Varying a nanobody against the UPF0235 protein KGA66_21105

An arginine sits on a strand in the middle of this binding site, offering a partner a positive charge, a long stem to lean against and a backbone open to hydrogen bonding. It belongs to our target, the UPF0235 protein KGA66_21105 from Actinomycetes.

Here is the target: MTPPRPHGLPSGHHEQRREDRSSPDMRVAIRVKPGASRTKVGGSYGAGAALIVAVSERAVDGKATEAALKALADAIGVARRKVRLVSGVNSRDKLVEILDPPSGLAHRLETLRAG

And here is the starting nanobody: QVQLVESGGGLVQPGGSLRLSCVASGFTFSSNSYMEMGWFRQAPGKEREGLSRIGLGKFNYTSYSDSVKGRFTISRDNAKNTVYLQMNSLKPEDTAVYYCARATGLYITWDSYNYWGQGTQVTVSS

Every structure and outcome here comes from computational prediction and assessment of the interface, not from measurement. Numbering runs sequentially along each chain, with no antibody scheme.

That arginine is the target's Arg27. At the start, the binder's Glu36 forms a salt bridge with it, and the CDR3 loop pairs with the backbone of its strand while reaching toward a nearby helix. CDR2 lies across the strands around the target's Leu95. We call the best design so far the baseline, and build each trial on it.

We begin with L106A, in CDR3, which comes out ahead in the prediction. The leucine touches the target's Val28, Leu51, Leu109, Glu110 and Arg113. Alanine keeps only Arg113 among these, along with the backbone hydrogen bond to the target's Ala29, while the binder's Tyr107 gains contact with Val28. Perhaps leucine crowds this spot, and a small side chain lets the loop settle. The replacement joins the baseline.

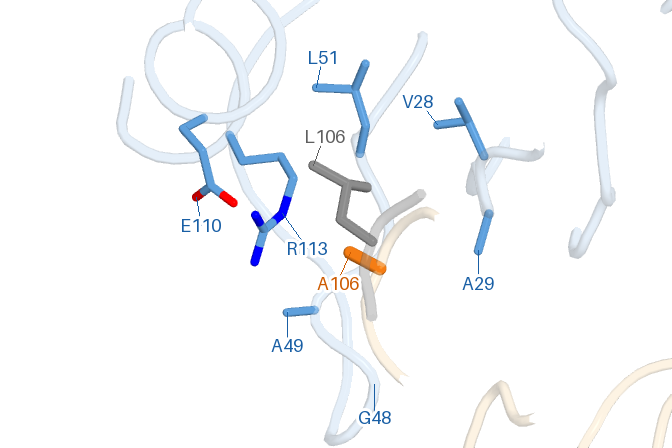
L106A near the target's Val28, Ala29, Leu51 and Arg113, with the old side chain gray, the new one orange and target residues blue. Only one of the repeated predictions is pictured each time, with dashes for its possible hydrogen bonds; the text follows the consensus of the predictions, so the two can differ.

Next door, Y107I outperforms the baseline in silico by a wide margin. Tyrosine lies against the target's Met26, Val28, Ala106 and Leu109 and hydrogen bonds to Glu110. Isoleucine gives up that bond and fits among Met26, Leu109, Glu110 and Arg113. The binder also shifts, moving its Tyr34 from the target's Arg27 and Leu95 to Gly48 and Ala50. A compact, nonpolar side chain seems to suit this space between strand and helix, and Ile107 is carried forward.

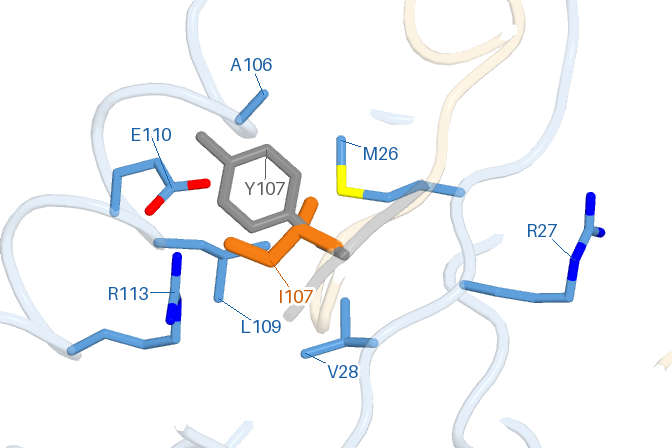
Y107I among the target's Met26, Val28, Leu109, Glu110 and Arg113.

The CDR3 pair A106S/I108Y comes out behind in the prediction. Serine forms hydrogen bonds to the target's Arg113 and the backbone of Ala49, but loses alanine's backbone bond to Ala29. Tyrosine retains isoleucine's backbone bond to the target's Arg27 and also leans on that residue. Disturbed strand pairing may be the cost, though we cannot separate the two replacements. Neither is kept.

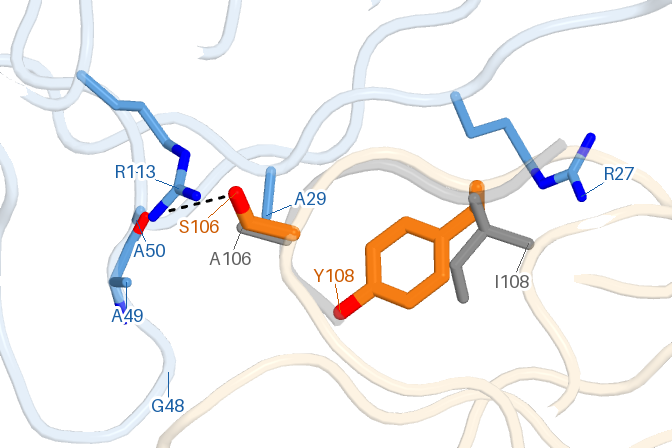
A106S/I108Y beside the target's Arg27, Ala29, Ala49 and Arg113.

Y34D/T109L is predicted to diminish binding sharply. In CDR1, Tyr34 covers the target's Ala29, Gly48 and Ala50, whereas aspartate only grazes Arg27 and Gly48. In CDR3, leucine rests on the target's Met26 just as threonine does. Trading a broad ring for a short, charged group is the likelier problem, although the pair does not isolate it. The baseline stands.

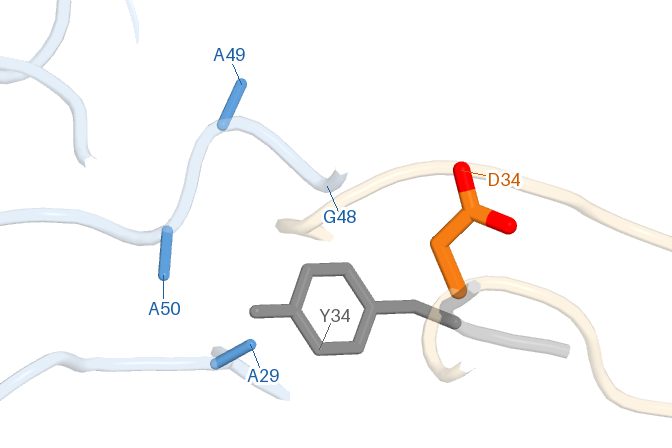
Y34D with the target's Ala29, Gly48, Ala49 and Ala50.

With E36K, in CDR1, the design falls far behind in the prediction. Glutamate pairs with the target's Arg27, and lysine would put a positive charge in its place. The variant cannot be placed reliably on the target, so its contacts are unknown, but a lost salt bridge and added repulsion are a reasonable inference. Glu36 stays.

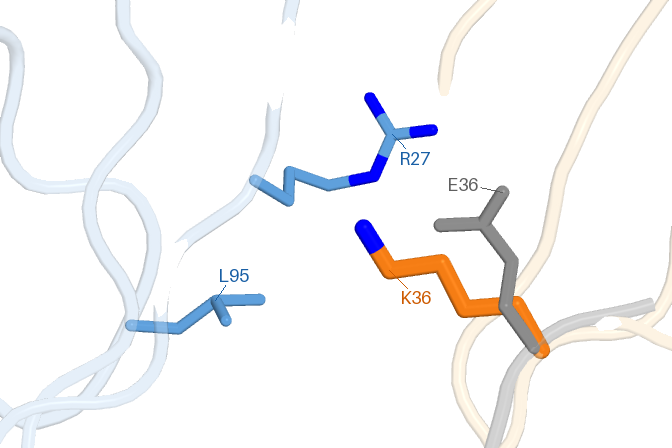
E36K laid onto the earlier design's pose, near the target's Arg27 and Leu95.

Back in CDR3, A106D underperforms heavily in silico. Aspartate preserves alanine's backbone bond to the target's Ala29, touches Ala49 and even adds a salt bridge to Arg113. Yet the binder moves, and its Tyr34 leaves the target's Ala29, Gly48 and Ala50 for Leu95. The salt bridge may not repay that rearrangement, or the cost of stripping water from a charge in a tight space. We keep alanine.

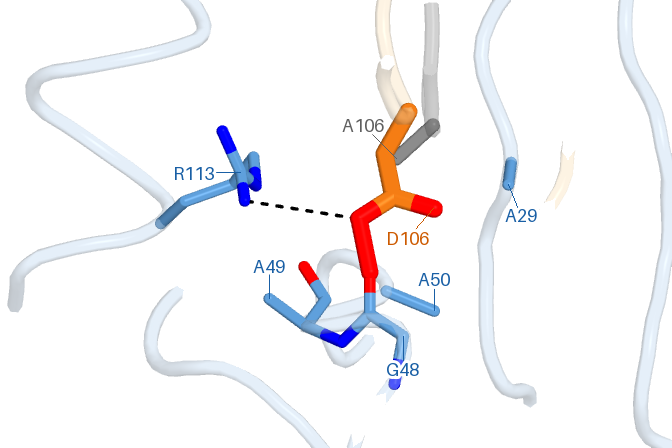
A106D next to the target's Ala29, Ala49 and Arg113.

The CDR1 replacement Y34W comes out behind in the prediction. Like tyrosine, tryptophan meets the target's Ala29 and Gly48, but it exchanges Ala50 for Asp93 as the binder repositions. The larger ring probably fits this patch of small residues less neatly, and tyrosine remains.

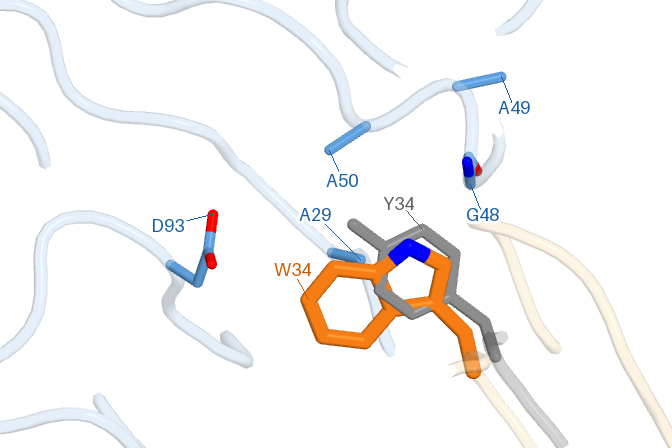
Y34W against the target's Ala29, Gly48, Ala50 and Asp93.

Y61V/W110F leaves predicted binding essentially unchanged. In CDR2, Tyr61 spans the target's Arg27, Val86 and Leu95, while valine reaches only Val86. In CDR3, phenylalanine keeps tryptophan's contact with the target's Pro24 and adds Ser23, and the binder's Ser63 picks up a hydrogen bond to Arg27. Either both positions are tolerant, or gains and losses cancel. The baseline does not change.

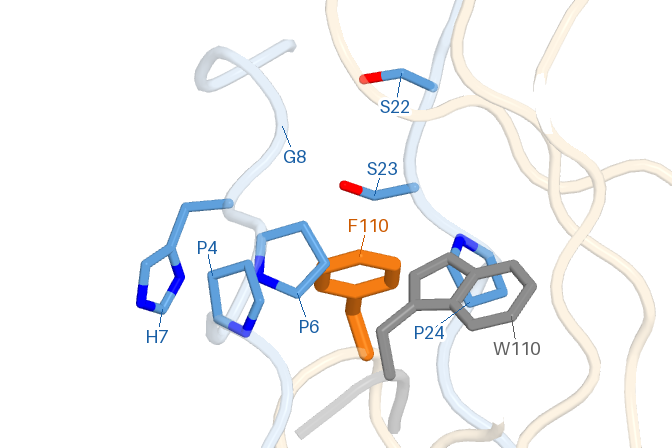
W110F near the target's Pro6, His7, Ser23 and Pro24.

I107D, in CDR3, is predicted to diminish binding. Aspartate still touches the target's Met26 and Leu109, adds Val28 and forms a salt bridge with Arg113, but it loses isoleucine's contact with Glu110. A negative charge is presumably uncomfortable among nonpolar neighbours with a glutamate close by. Once again, pairing with Arg113 is not enough, and isoleucine stays.

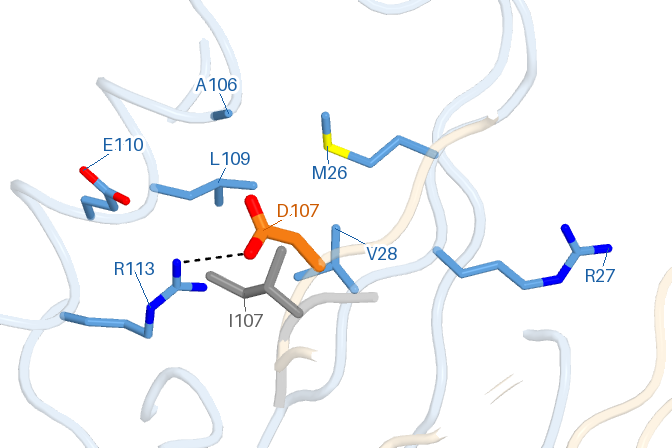
I107D amid the target's Met26, Val28, Leu109, Glu110 and Arg113.

Combining F59I/I107Y puts the design far behind in the prediction. In CDR2, Phe59 lies across the target's Ser87, Asp93, Lys94 and Leu95, and isoleucine holds on to Leu95 alone. Tyrosine at 107 meets the target's Met26, Val28 and Ala106 but leaves Leu109, Glu110 and Arg113. Since this reverses the earlier Y107I, tyrosine probably accounts for at least part of the loss. The pair is dropped.

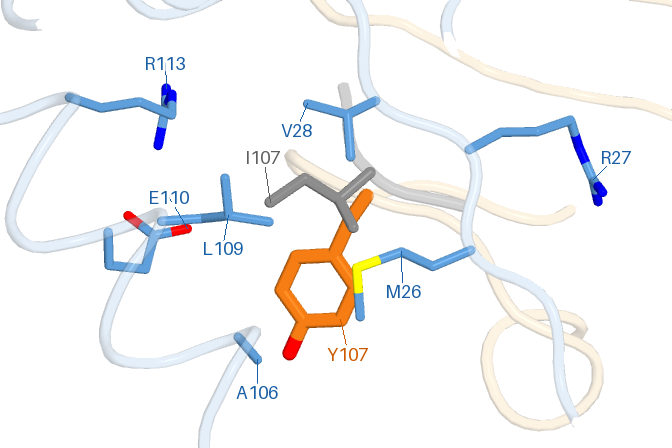
I107Y with the target's Met26, Val28, Ala106 and Leu109.

In CDR1, Y34R underperforms severely in silico. Of tyrosine's partners on the target, arginine keeps Ala29 and loses Gly48 and Ala50. The binder's Lys58 also stops resting against the target's Asp93. A flexible, charged chain looks like a poor substitute for a flat ring here, which agrees with the trial containing aspartate. Tyr34 is retained.

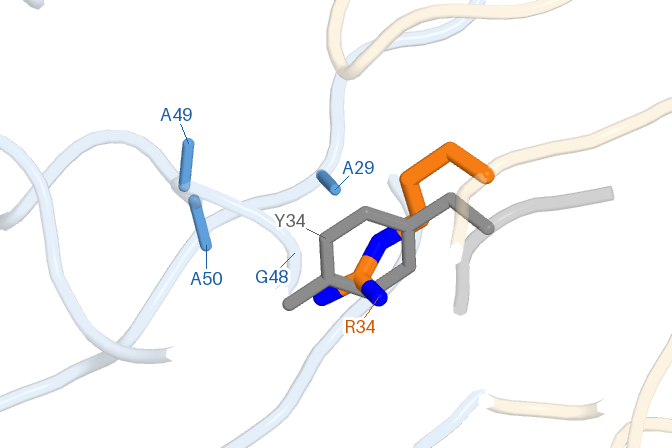
Y34R beside the target's Ala29, Gly48, Ala49 and Ala50.

On its own, F59I comes out behind in the prediction. This CDR2 position again loses the target's Ser87, Asp93 and Lys94 and keeps Leu95, while the binder's neighbouring Lys58 slips off Asp93. The aromatic face apparently covers these strands in a way that a branched side chain cannot. So both halves of the earlier pair may have contributed, and phenylalanine stays.

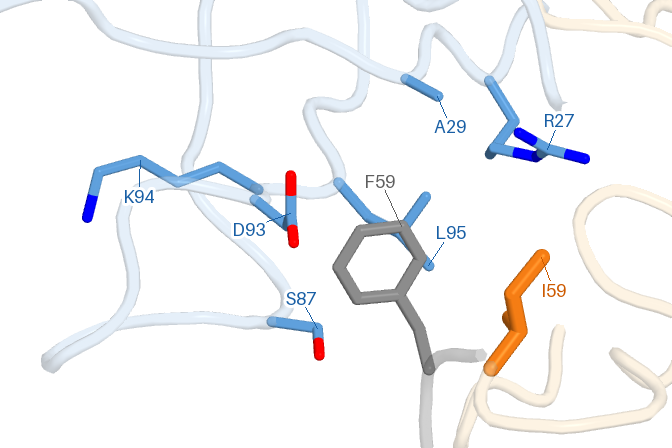
F59I over the target's Ser87, Asp93, Lys94 and Leu95.

One step along CDR2, N60Q comes out about level with the baseline in silico. Asparagine only brushes the target's Ser87, and glutamine finds no lasting partner. With so little contact, the length of this amide side chain seems to matter little. The replacement is not adopted.

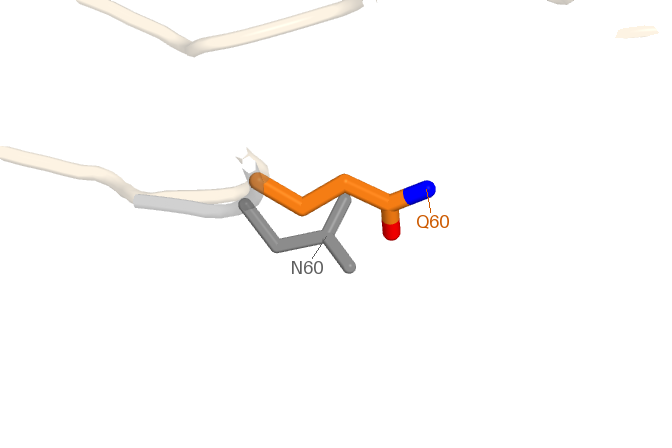
N60Q, with no target residue close enough to be drawn.

R53K/I107Y underperforms in silico. In CDR2, lysine behaves much like the arginine it replaces, lying against the target's Arg27 despite their like charges. Tyrosine at 107 regains the target's Val28 and Ala106 and its hydrogen bond to Glu110, but lacks isoleucine's contact with Arg113. The result fits the preference for isoleucine, while lysine's own effect remains unknown. The baseline holds.

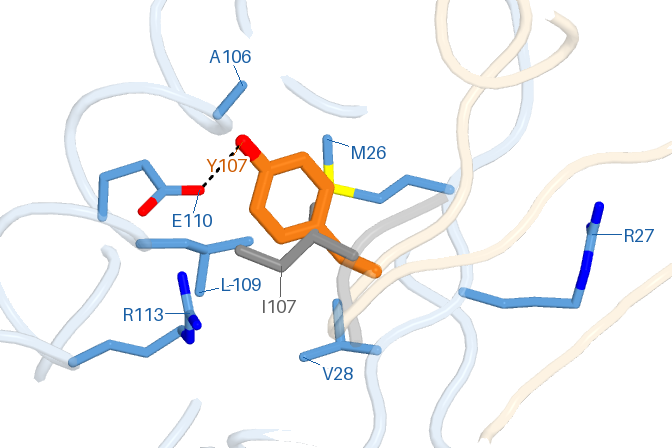
I107Y near the target's Met26, Val28, Glu110 and Arg113.

G55A/N114E is predicted to boost binding. In CDR2, glycine has no persistent contact, and alanine just reaches the target's Leu95. In CDR3, neither asparagine nor glutamate at 114 engages the target steadily. Elsewhere, the binder gains hydrogen bonds from its Asn60 backbone to the target's Ser87 and from its Tyr61 to Glu97, and its Ile107 meets the target's Ala106. The loops may settle better, but the direct contacts explain little, and neither replacement can take the credit alone. Both are carried forward.

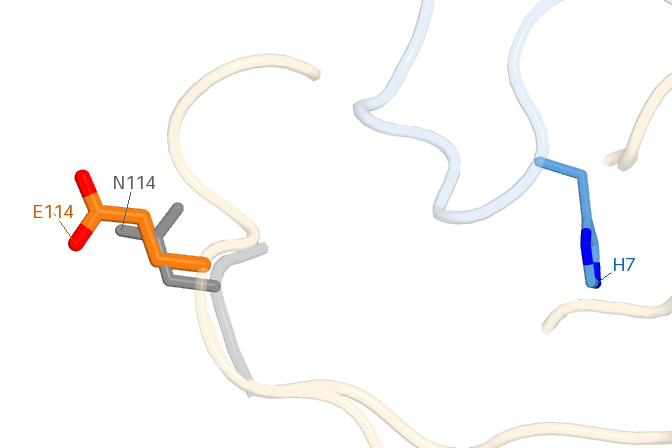
N114E with the target's His7.

The best design overall therefore carries G55A/L106A/Y107I/N114E. It comes out far ahead of the start in the prediction, and its interface is modelled with confidence.

Its sequence is: QVQLVESGGGLVQPGGSLRLSCVASGFTFSSNSYMEMGWFRQAPGKEREGLSRIALGKFNYTSYSDSVKGRFTISRDNAKNTVYLQMNSLKPEDTAVYYCARATGAIITWDSYEYWGQGTQVTVSS

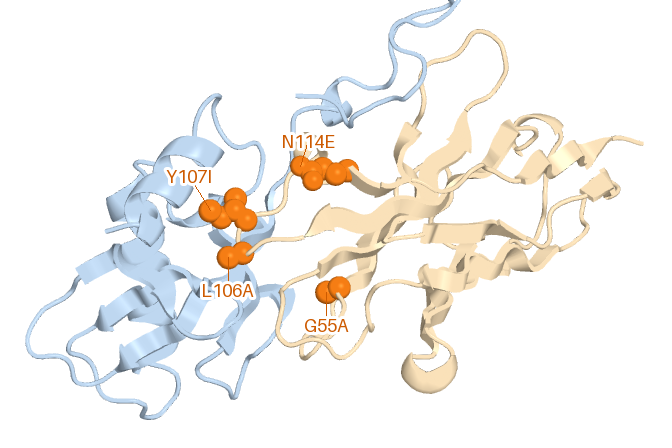
The whole final complex, with the target pale blue, the binder pale orange and the side chains that differ from the start as orange spheres.

So what does this target want from a binder? The predictions favor a CDR3 whose backbone, at 106 and 108, pairs with the target's Ala29 and Arg27, with a small alanine at 106 and a compact, nonpolar isoleucine at 107. They favor glutamate at binder position 36 opposite the target's Arg27, tyrosine at 34 over Ala29, Gly48 and Ala50, and phenylalanine at 59 across the strands around Leu95. The binder's Ala55 and Glu114 are supported only as a pair. Its position 60 appears tolerant, and 61 and 110 may be too.

The predictions disfavor a positive charge at binder position 36, a charge or a larger ring at 34, loss of the ring at 59, leucine at 106 and tyrosine at 107. They also disfavor aspartate at 106 or 107, even when it forms a salt bridge with the target's Arg113. At those positions, a close nonpolar fit appears to count for more than an added polar bond.